# Editing a minibinder against a Synechococcales nucleotidyltransferase

The target was a nucleotidyltransferase from Synechococcales: MPGSSLIPAAGVAPVAHRSDVLDRLTTDASTLRGMGLARCAVFGSFARDQAIHPESDVDLLVSFQPGRKDFDAYLELVDHLETILARRVDLVTTEGLSRHLAASVLAEALDVALGA

The starting minibinder was: SPYRFPEEVVLIFLEGKENGEFTEKQKKYVREQFKKYLGIDYTDEEFEEFLQSTISKDRIRVLLR

Co-folded model of the target and the binder:
């Protein structure tokens, strides 16, 4: 019989395309909600699905559920996301998005359905 | 990256942990940046607990890469 346990980190290939990121985040939606995430969107090269290199970071725009945001939660989320995507993650909060960059980020941002 | 939480705040935190103390000016600055960039508005008690956290110290270095 195949094992019922999860083997999360071993053998995980780095995301290479937009669909990889969206699929992994969607599959992980319940865990992400459990970590306090209310919104998650992809922007940057992975959202455009262009100019992705072995060193490319995944750019994510996030918002937390009320009362769930603190710095330890933020760091835990970065570490978790880097694990499931097997790449460095630039995790940007809506509050941290500068005004002169917000228009371009929001224009290309692709929301991940977290089921809430 | 212009989107990232300020590296200067991370360095101030690490310096204070190494020295075992933070100035009132450093505390005020760090709290202001947490509110500005992350929307985290700690109470005085919550912030002092954060400054004492061992997990925050060990993990915060990931932001310096």
């Amino acid at each position: 019989m195949p094992g019922s346990s999860l083997i999360p980190a071993a053998g995980v290939a780095p995301v290479a395309h937009r669909s990889d990121v969206l699929d992994r985040l969607t599959t992980d939606a319940s865990t992400l909600r459990g970590m306090g995430l209310a919104r998650c969107a992809v922007f940057g090269s992975f959202a455009r699905d262009q100019a992705i290199h072995p060193e490319s970071d995944v750019d994510l725009l996030v918002s937390f559920q009320p009362g769930r945001k603190d710095f330890d939660a933020y760091l835990e989320l970065v570490d978790h996301l880097e694990t499931i995507l097997a790449r460095r993650v630039d995790l940007v909060t809506t509050e941290g998005l500068s005004r002169h960059l917000a228009a371009s980020v929001l224009a290309e941002a692709l929301d991940v359905a977290l089921g809430a | 990256s212009p989107y990232r939480f300020p590296e200067e705040v991370v360095l101030i935190f690490l310096e204070g942990k190494e020295n075992g103390e933070f100035t009132e000016k450093q505390k005020k600055y760090v709290r202001e940046q947490f509110k500005k960039y992350l929307g985290i508005d700690y109470t005085d008690e919550e912030f002092e607990e954060f400054l004492q956290s061992t997990i925050s110290k060990d993990r915060i270095r990931v932001l310096l890469r």

All structures and outcomes here were computed, and none was confirmed by experiment.

1. The first design carried p.Phe13Leu in binder helix 1, where phenylalanine had no consistent contact with the target. The edit was predicted to strengthen binding greatly, and this design became the baseline. Leu13 packed against target Phe71, suggesting that leucine fitted beside that ring better than a second aromatic did. Binder Val62 also reached target Asp79, while binder Ile60 left Phe71.

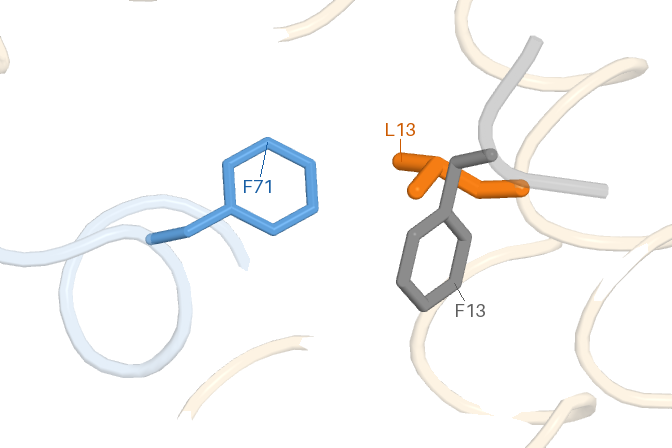
The p.Phe13Leu edit beside target Phe71, with the old side chain gray, the new one orange and the target residue blue. Dashes in these pictures mark polar contacts in a single prediction; a bond that most other predictions lack is treated as absent in the text.

2. This design combined p.Tyr42His, p.Ile55Asn and p.Ile60Trp. Tyr42 had touched target Asp70 and hydrogen-bonded to the Phe71 backbone, Ile55 had met target Asp72, and Ile60 had grazed target Leu75. Predicted recognition of the target improved, and all three edits were carried forward. Trp60 rested against Phe71, whereas His42 and Asn55 made no lasting contact. The broad indole may have outweighed those losses, though no edit was tested alone.

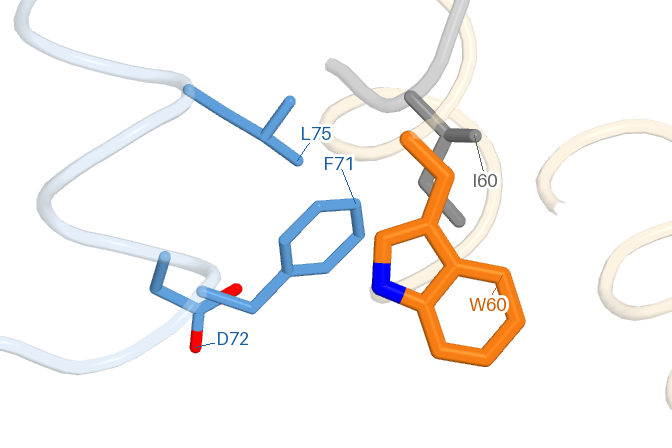
The p.Ile60Trp edit with target Phe71, Asp72 and Leu75.

3. Next came p.Tyr37Trp, p.His42Tyr and p.Phe50Met. The Tyr37 backbone had hydrogen-bonded to target Thr93, His42 had lacked a stable partner, and Phe50 had touched target Phe71. Modelled binding improved, making this the baseline. Trp37 kept the backbone bond, Met50 only brushed Phe71, and Tyr42 recovered both its earlier contacts. That recovery plausibly helped, but its share cannot be separated.

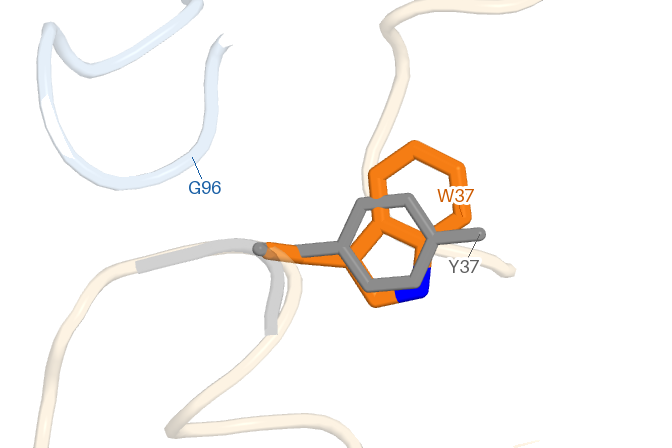
The p.Tyr37Trp edit with target Gly96.

4. This design carried p.Arg4Leu, p.Gly39Lys and p.Arg59Leu. Arg4 and Arg59 had formed salt bridges with target Asp90 and Asp72, respectively, while Gly39 had skimmed target Lys69, Thr93 and Glu95. The binder was predicted to be severely impaired relative to the baseline. Leu4 still touched Asp90, Lys39 lay against target Glu95 and Gly96, and Leu59 moved to target Phe71. Leucine cannot pair with a carboxylate, so the lost salt bridges may have contributed.

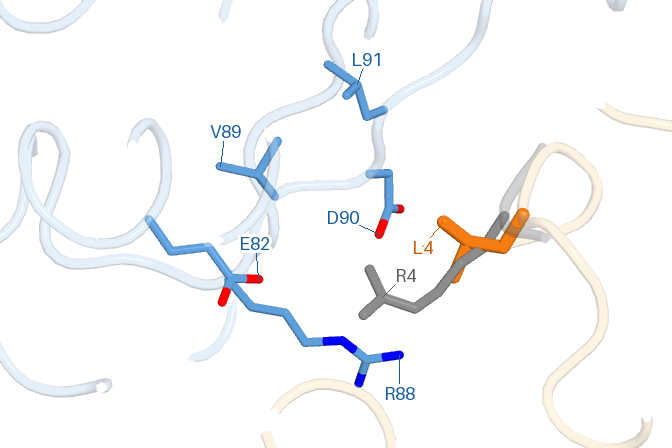
The p.Arg4Leu edit with target Glu82, Arg88, Val89, Asp90 and Leu91.

5. The edits were p.Ser1Gly, p.Leu38Tyr and p.Arg59Ile. Ser1 had hydrogen-bonded to target Asp90, Leu38 in helix 2 had nestled against target Phe71 and Tyr74, and Arg59 had paired with target Asp72. The computed verdict was much weaker binding, so the baseline stood. The binder could not be placed reliably, leaving its contacts unknown. Crowding by Tyr38 and the loss of polar bonds were both possible causes.

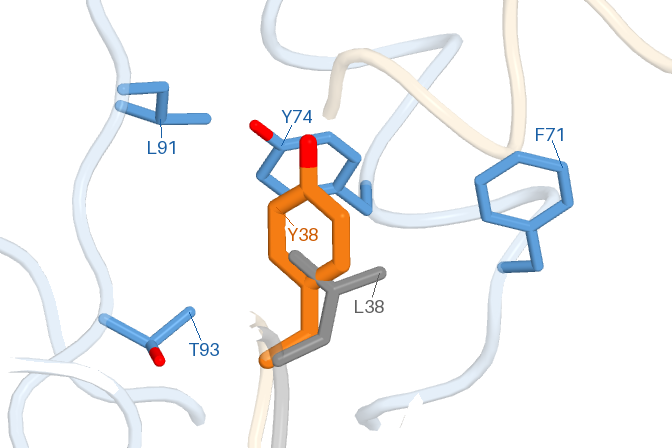
The p.Leu38Tyr edit laid onto the baseline pose, with target Phe71, Tyr74, Leu91 and Thr93.

6. The binder's N-terminal loop received p.Ser1His, p.Tyr3Leu and p.Arg4Phe. Ser1 and Arg4 had bonded to target Asp90, and Tyr3 had covered target Phe43, Val92, Leu97, Leu101 and Val105. Predicted affinity was far lower than the baseline's. No dependable arrangement of the complex emerged. Changing the loop's polar and hydrophobic anchors together may have loosened it.

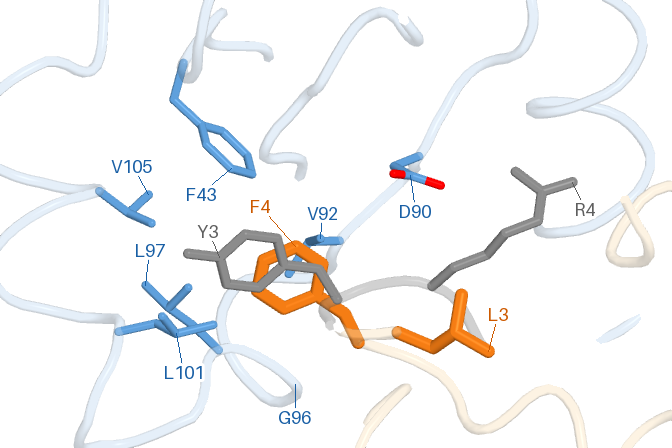
The p.Tyr3Leu and p.Arg4Phe edits with target residues including Phe43, Asp90, Val92 and Leu101.

7. This design joined p.Leu13Ile, p.Leu38Met and p.Arg59Ile. Both leucines had touched target Phe71, and Arg59 had paired with target Asp72. The combination was predicted to weaken binding greatly and was dropped. Met38 preserved leucine's contacts, but Ile13 lost its hold on Phe71, and Ile59 traded the salt bridge for packing on that ring. Either the different branching at position 13 or the missing charge could have mattered.

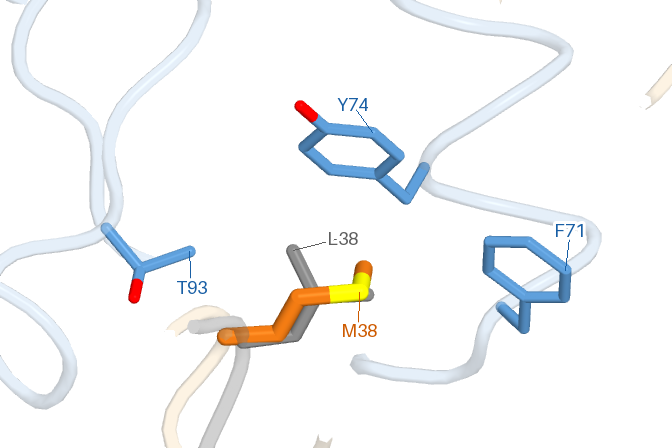
The p.Leu38Met edit with target Phe71, Tyr74 and Thr93.

8. Next were p.Tyr3His, p.Trp37Tyr and p.Arg59Ile. Tyr3 had covered the hydrophobic patch around target Val92, the Trp37 backbone had bonded to target Thr93, and Arg59 had engaged target Asp72. Modelled recognition was far poorer than in the baseline. His3 no longer reached target Leu97 or Val105, Tyr37 only grazed Thr93, and Ile59 turned to target Phe71. Binder Arg4 also lost its salt bridge to target Asp90, so several losses probably added up.

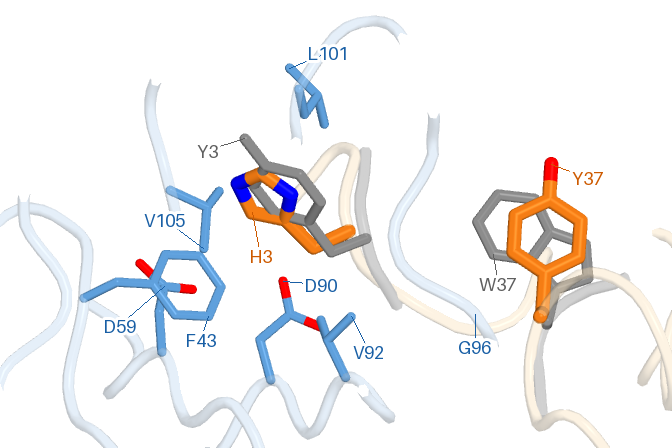
The p.Tyr3His and p.Trp37Tyr edits with target residues including Phe43, Val92, Gly96 and Leu101.

9. The single edit p.Leu13Gln replaced a leucine that had leaned on target Phe71. Predicted binding deteriorated sharply against the baseline, and the binder's position became uncertain. Glutamine is close to leucine in size, but its amide is costly to bury without hydrogen-bond partners. This site therefore appeared to need a nonpolar side chain.

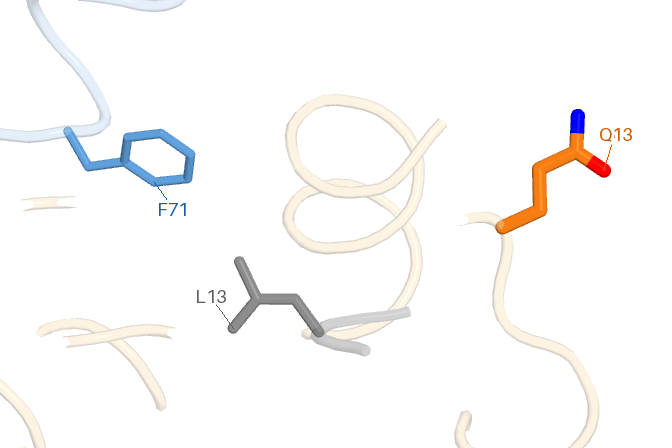
The p.Leu13Gln edit laid onto the baseline pose, beside target Phe71.

10. This design combined p.Phe34Leu, p.Leu38Ser and p.Gly39Trp. Phe34 and Leu38 had packed against target Phe71, Leu38 also against target Tyr74, and Gly39 had made only glancing contacts. With these edits, the binder was expected to bind far more weakly than the baseline. No trustworthy pose was obtained. Smaller side chains may have uncovered Phe71, while tryptophan may have crowded the loop after binder helix 2.

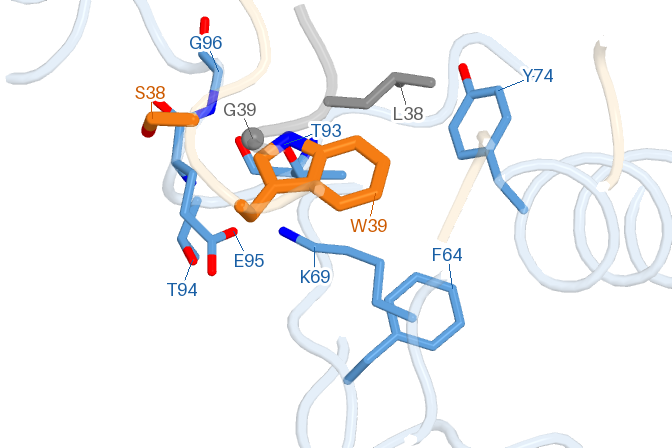
The p.Leu38Ser and p.Gly39Trp edits laid onto the baseline pose, with target residues including Lys69, Tyr74, Thr93 and Glu95.

11. Alone, p.Gly39Asn changed the loop glycine that had brushed target Lys69, Thr93 and Glu95. The computed verdict was weaker binding, and the baseline stayed. Asn39 packed against Glu95 and binder Phe5 reached target Tyr74, so the contacts did not explain the decline. The loop may favor a backbone shape that glycine adopts most easily.

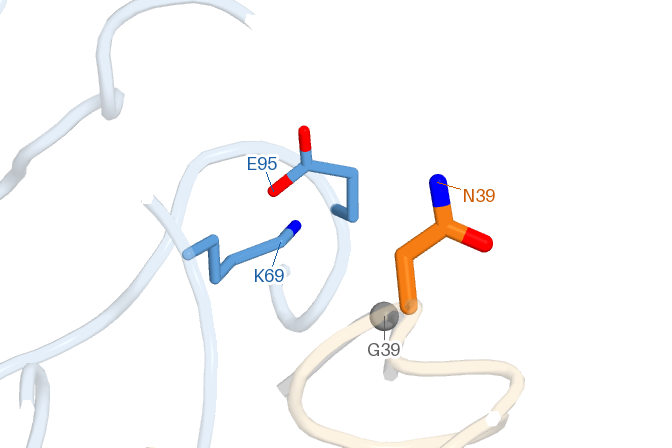
The p.Gly39Asn edit with target Lys69 and Glu95.

12. The edits were p.Tyr3Leu, p.Arg4Gly and p.Gly39Tyr. Tyr3 had occupied the patch around target Val92, Arg4 had bonded to target Val89 and Asp90, and Gly39 had scarcely met the target. Modelled affinity fell far below the baseline's. The binder shifted, with Leu3 moving to target Tyr74 and Leu91, Gly4 disengaging, and Tyr39 lying against target Glu95 and Gly96. Lost N-terminal anchoring, added bulk at position 39, or both could have driven the shift.

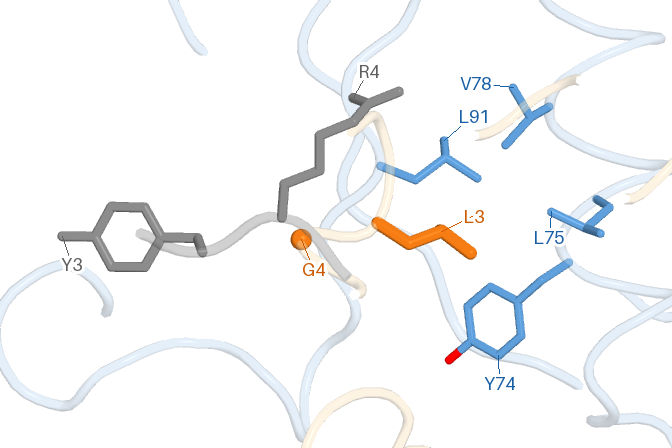
The p.Tyr3Leu and p.Arg4Gly edits, with the old binder laid onto the new pose near target Tyr74, Leu75, Val78 and Leu91.

13. This design carried only p.Leu38Trp. Leu38 had sat against target Phe71 and Tyr74, with its backbone bonded to target Lys69. The edit was predicted to weaken binding greatly and was not kept. The complex was too uncertain for contacts to be assigned. Since tryptophan is also hydrophobic, its size and rigid shape were the likely problem.

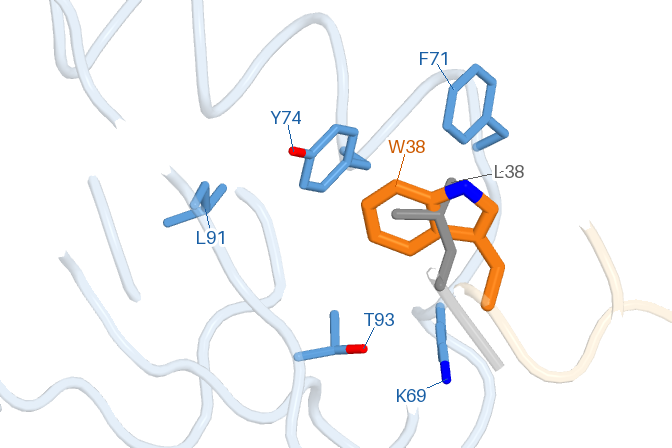
The p.Leu38Trp edit with target Lys69, Phe71, Tyr74, Leu91 and Thr93.

14. The edit p.Tyr3Met replaced the ring that had touched target Phe43, Val92, Leu97, Leu101 and Val105. Predicted recognition improved, and this design became the baseline. Met3 retained Phe43, Val92 and Leu101 and added a backbone hydrogen bond to target Asp90. Binder Phe5 gained packing and a backbone bond with target Tyr74, while binder Arg4 lost its Asp90 salt bridge but reached target Leu91. Flexible methionine may have let the whole loop settle more favorably.

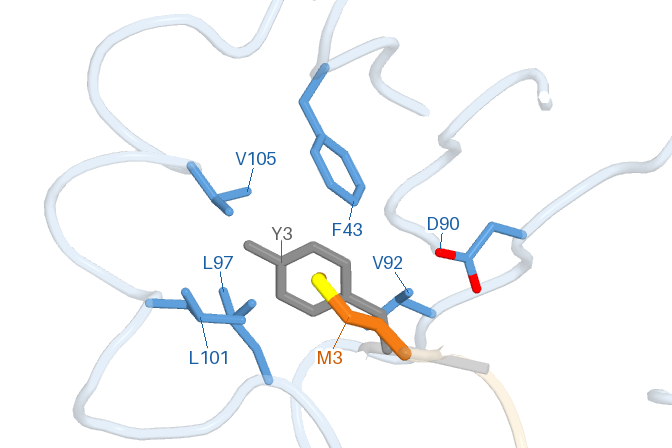
The p.Tyr3Met edit with target Phe43, Asp90, Val92, Leu97, Leu101 and Val105.

15. At the binder's C-terminus, p.Arg65Glu replaced an arginine that had formed salt bridges with target Asp79 and Glu82. Computed binding deteriorated, so arginine stayed. Glu65 made only faint contact with target Arg88. Reversing the charge probably exchanged attraction for repulsion beside the acidic target helix.

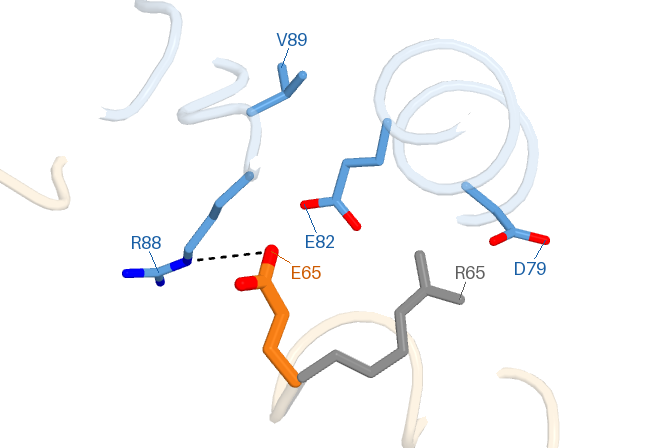
The p.Arg65Glu edit with target Asp79, Glu82, Arg88 and Val89.

16. In binder helix 4, p.Val62Lys replaced a valine that had rested on target Val78 and Asp79. The binder was predicted to be severely impaired relative to the baseline. Lys62 formed a salt bridge with Asp79 but left Val78, and binder Phe5 lost its backbone bond to target Tyr74. The new charge pair apparently could not repay the disturbed packing.

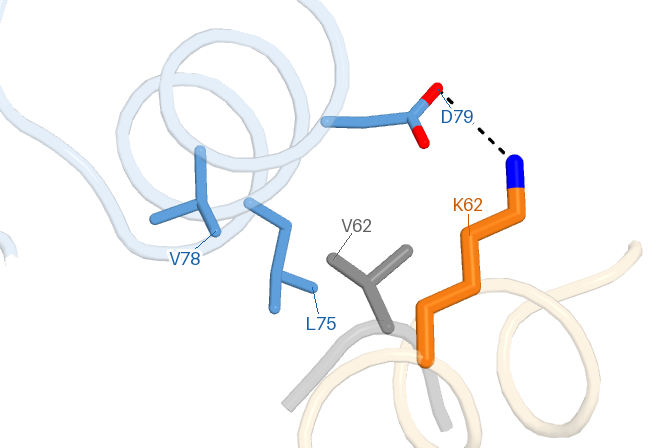
The p.Val62Lys edit with target Leu75, Val78 and Asp79.

Design 14 ranked best overall and was predicted to bind far better than the start. It carried p.Tyr3Met, p.Phe13Leu, p.Tyr37Trp, p.Phe50Met, p.Ile55Asn and p.Ile60Trp, with Tyr42 restored.

Its sequence was: SPMRFPEEVVLILLEGKENGEFTEKQKKYVREQFKKWLGIDYTDEEFEEMLQSTNSKDRWRVLLR

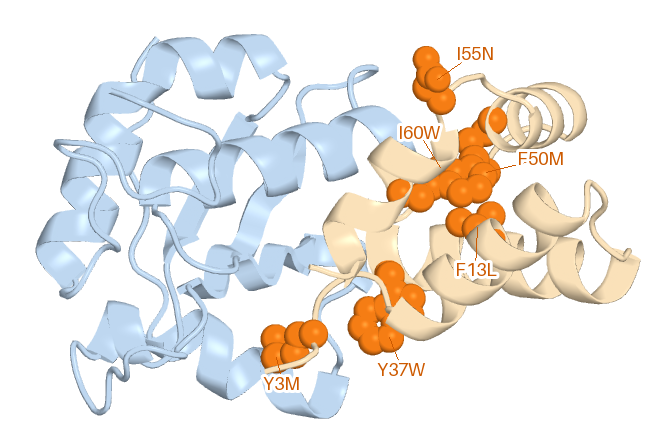
The whole final complex, with the target pale blue, the binder pale orange and side chains that differ from the start as orange spheres.

The predictions favor a closely fitted hydrophobic shell around target Phe71 and Tyr74, built from binder Phe5, Leu13, Phe34, Leu38, Trp60 and Leu63. Single edits support leucine at positions 13 and 38, and flexible, nonpolar methionine at position 3 against target Phe43, Val92 and Leu101.

Around that core, they favor hydrogen bonds from the binder's N-terminal loop to target Asp90, from the binder's Trp37 backbone to target Thr93 and Gly96, and from binder Tyr42 to the target's Phe71 backbone. They also favor arginines at binder positions 4, 59 and 65 facing the target's acidic residues, although only position 65 was tested alone. They disfavor phenylalanine or a polar side chain at 13, a large ring at 38, replacing glycine at 39, lysine in place of compact valine at 62, and negative charge at 65.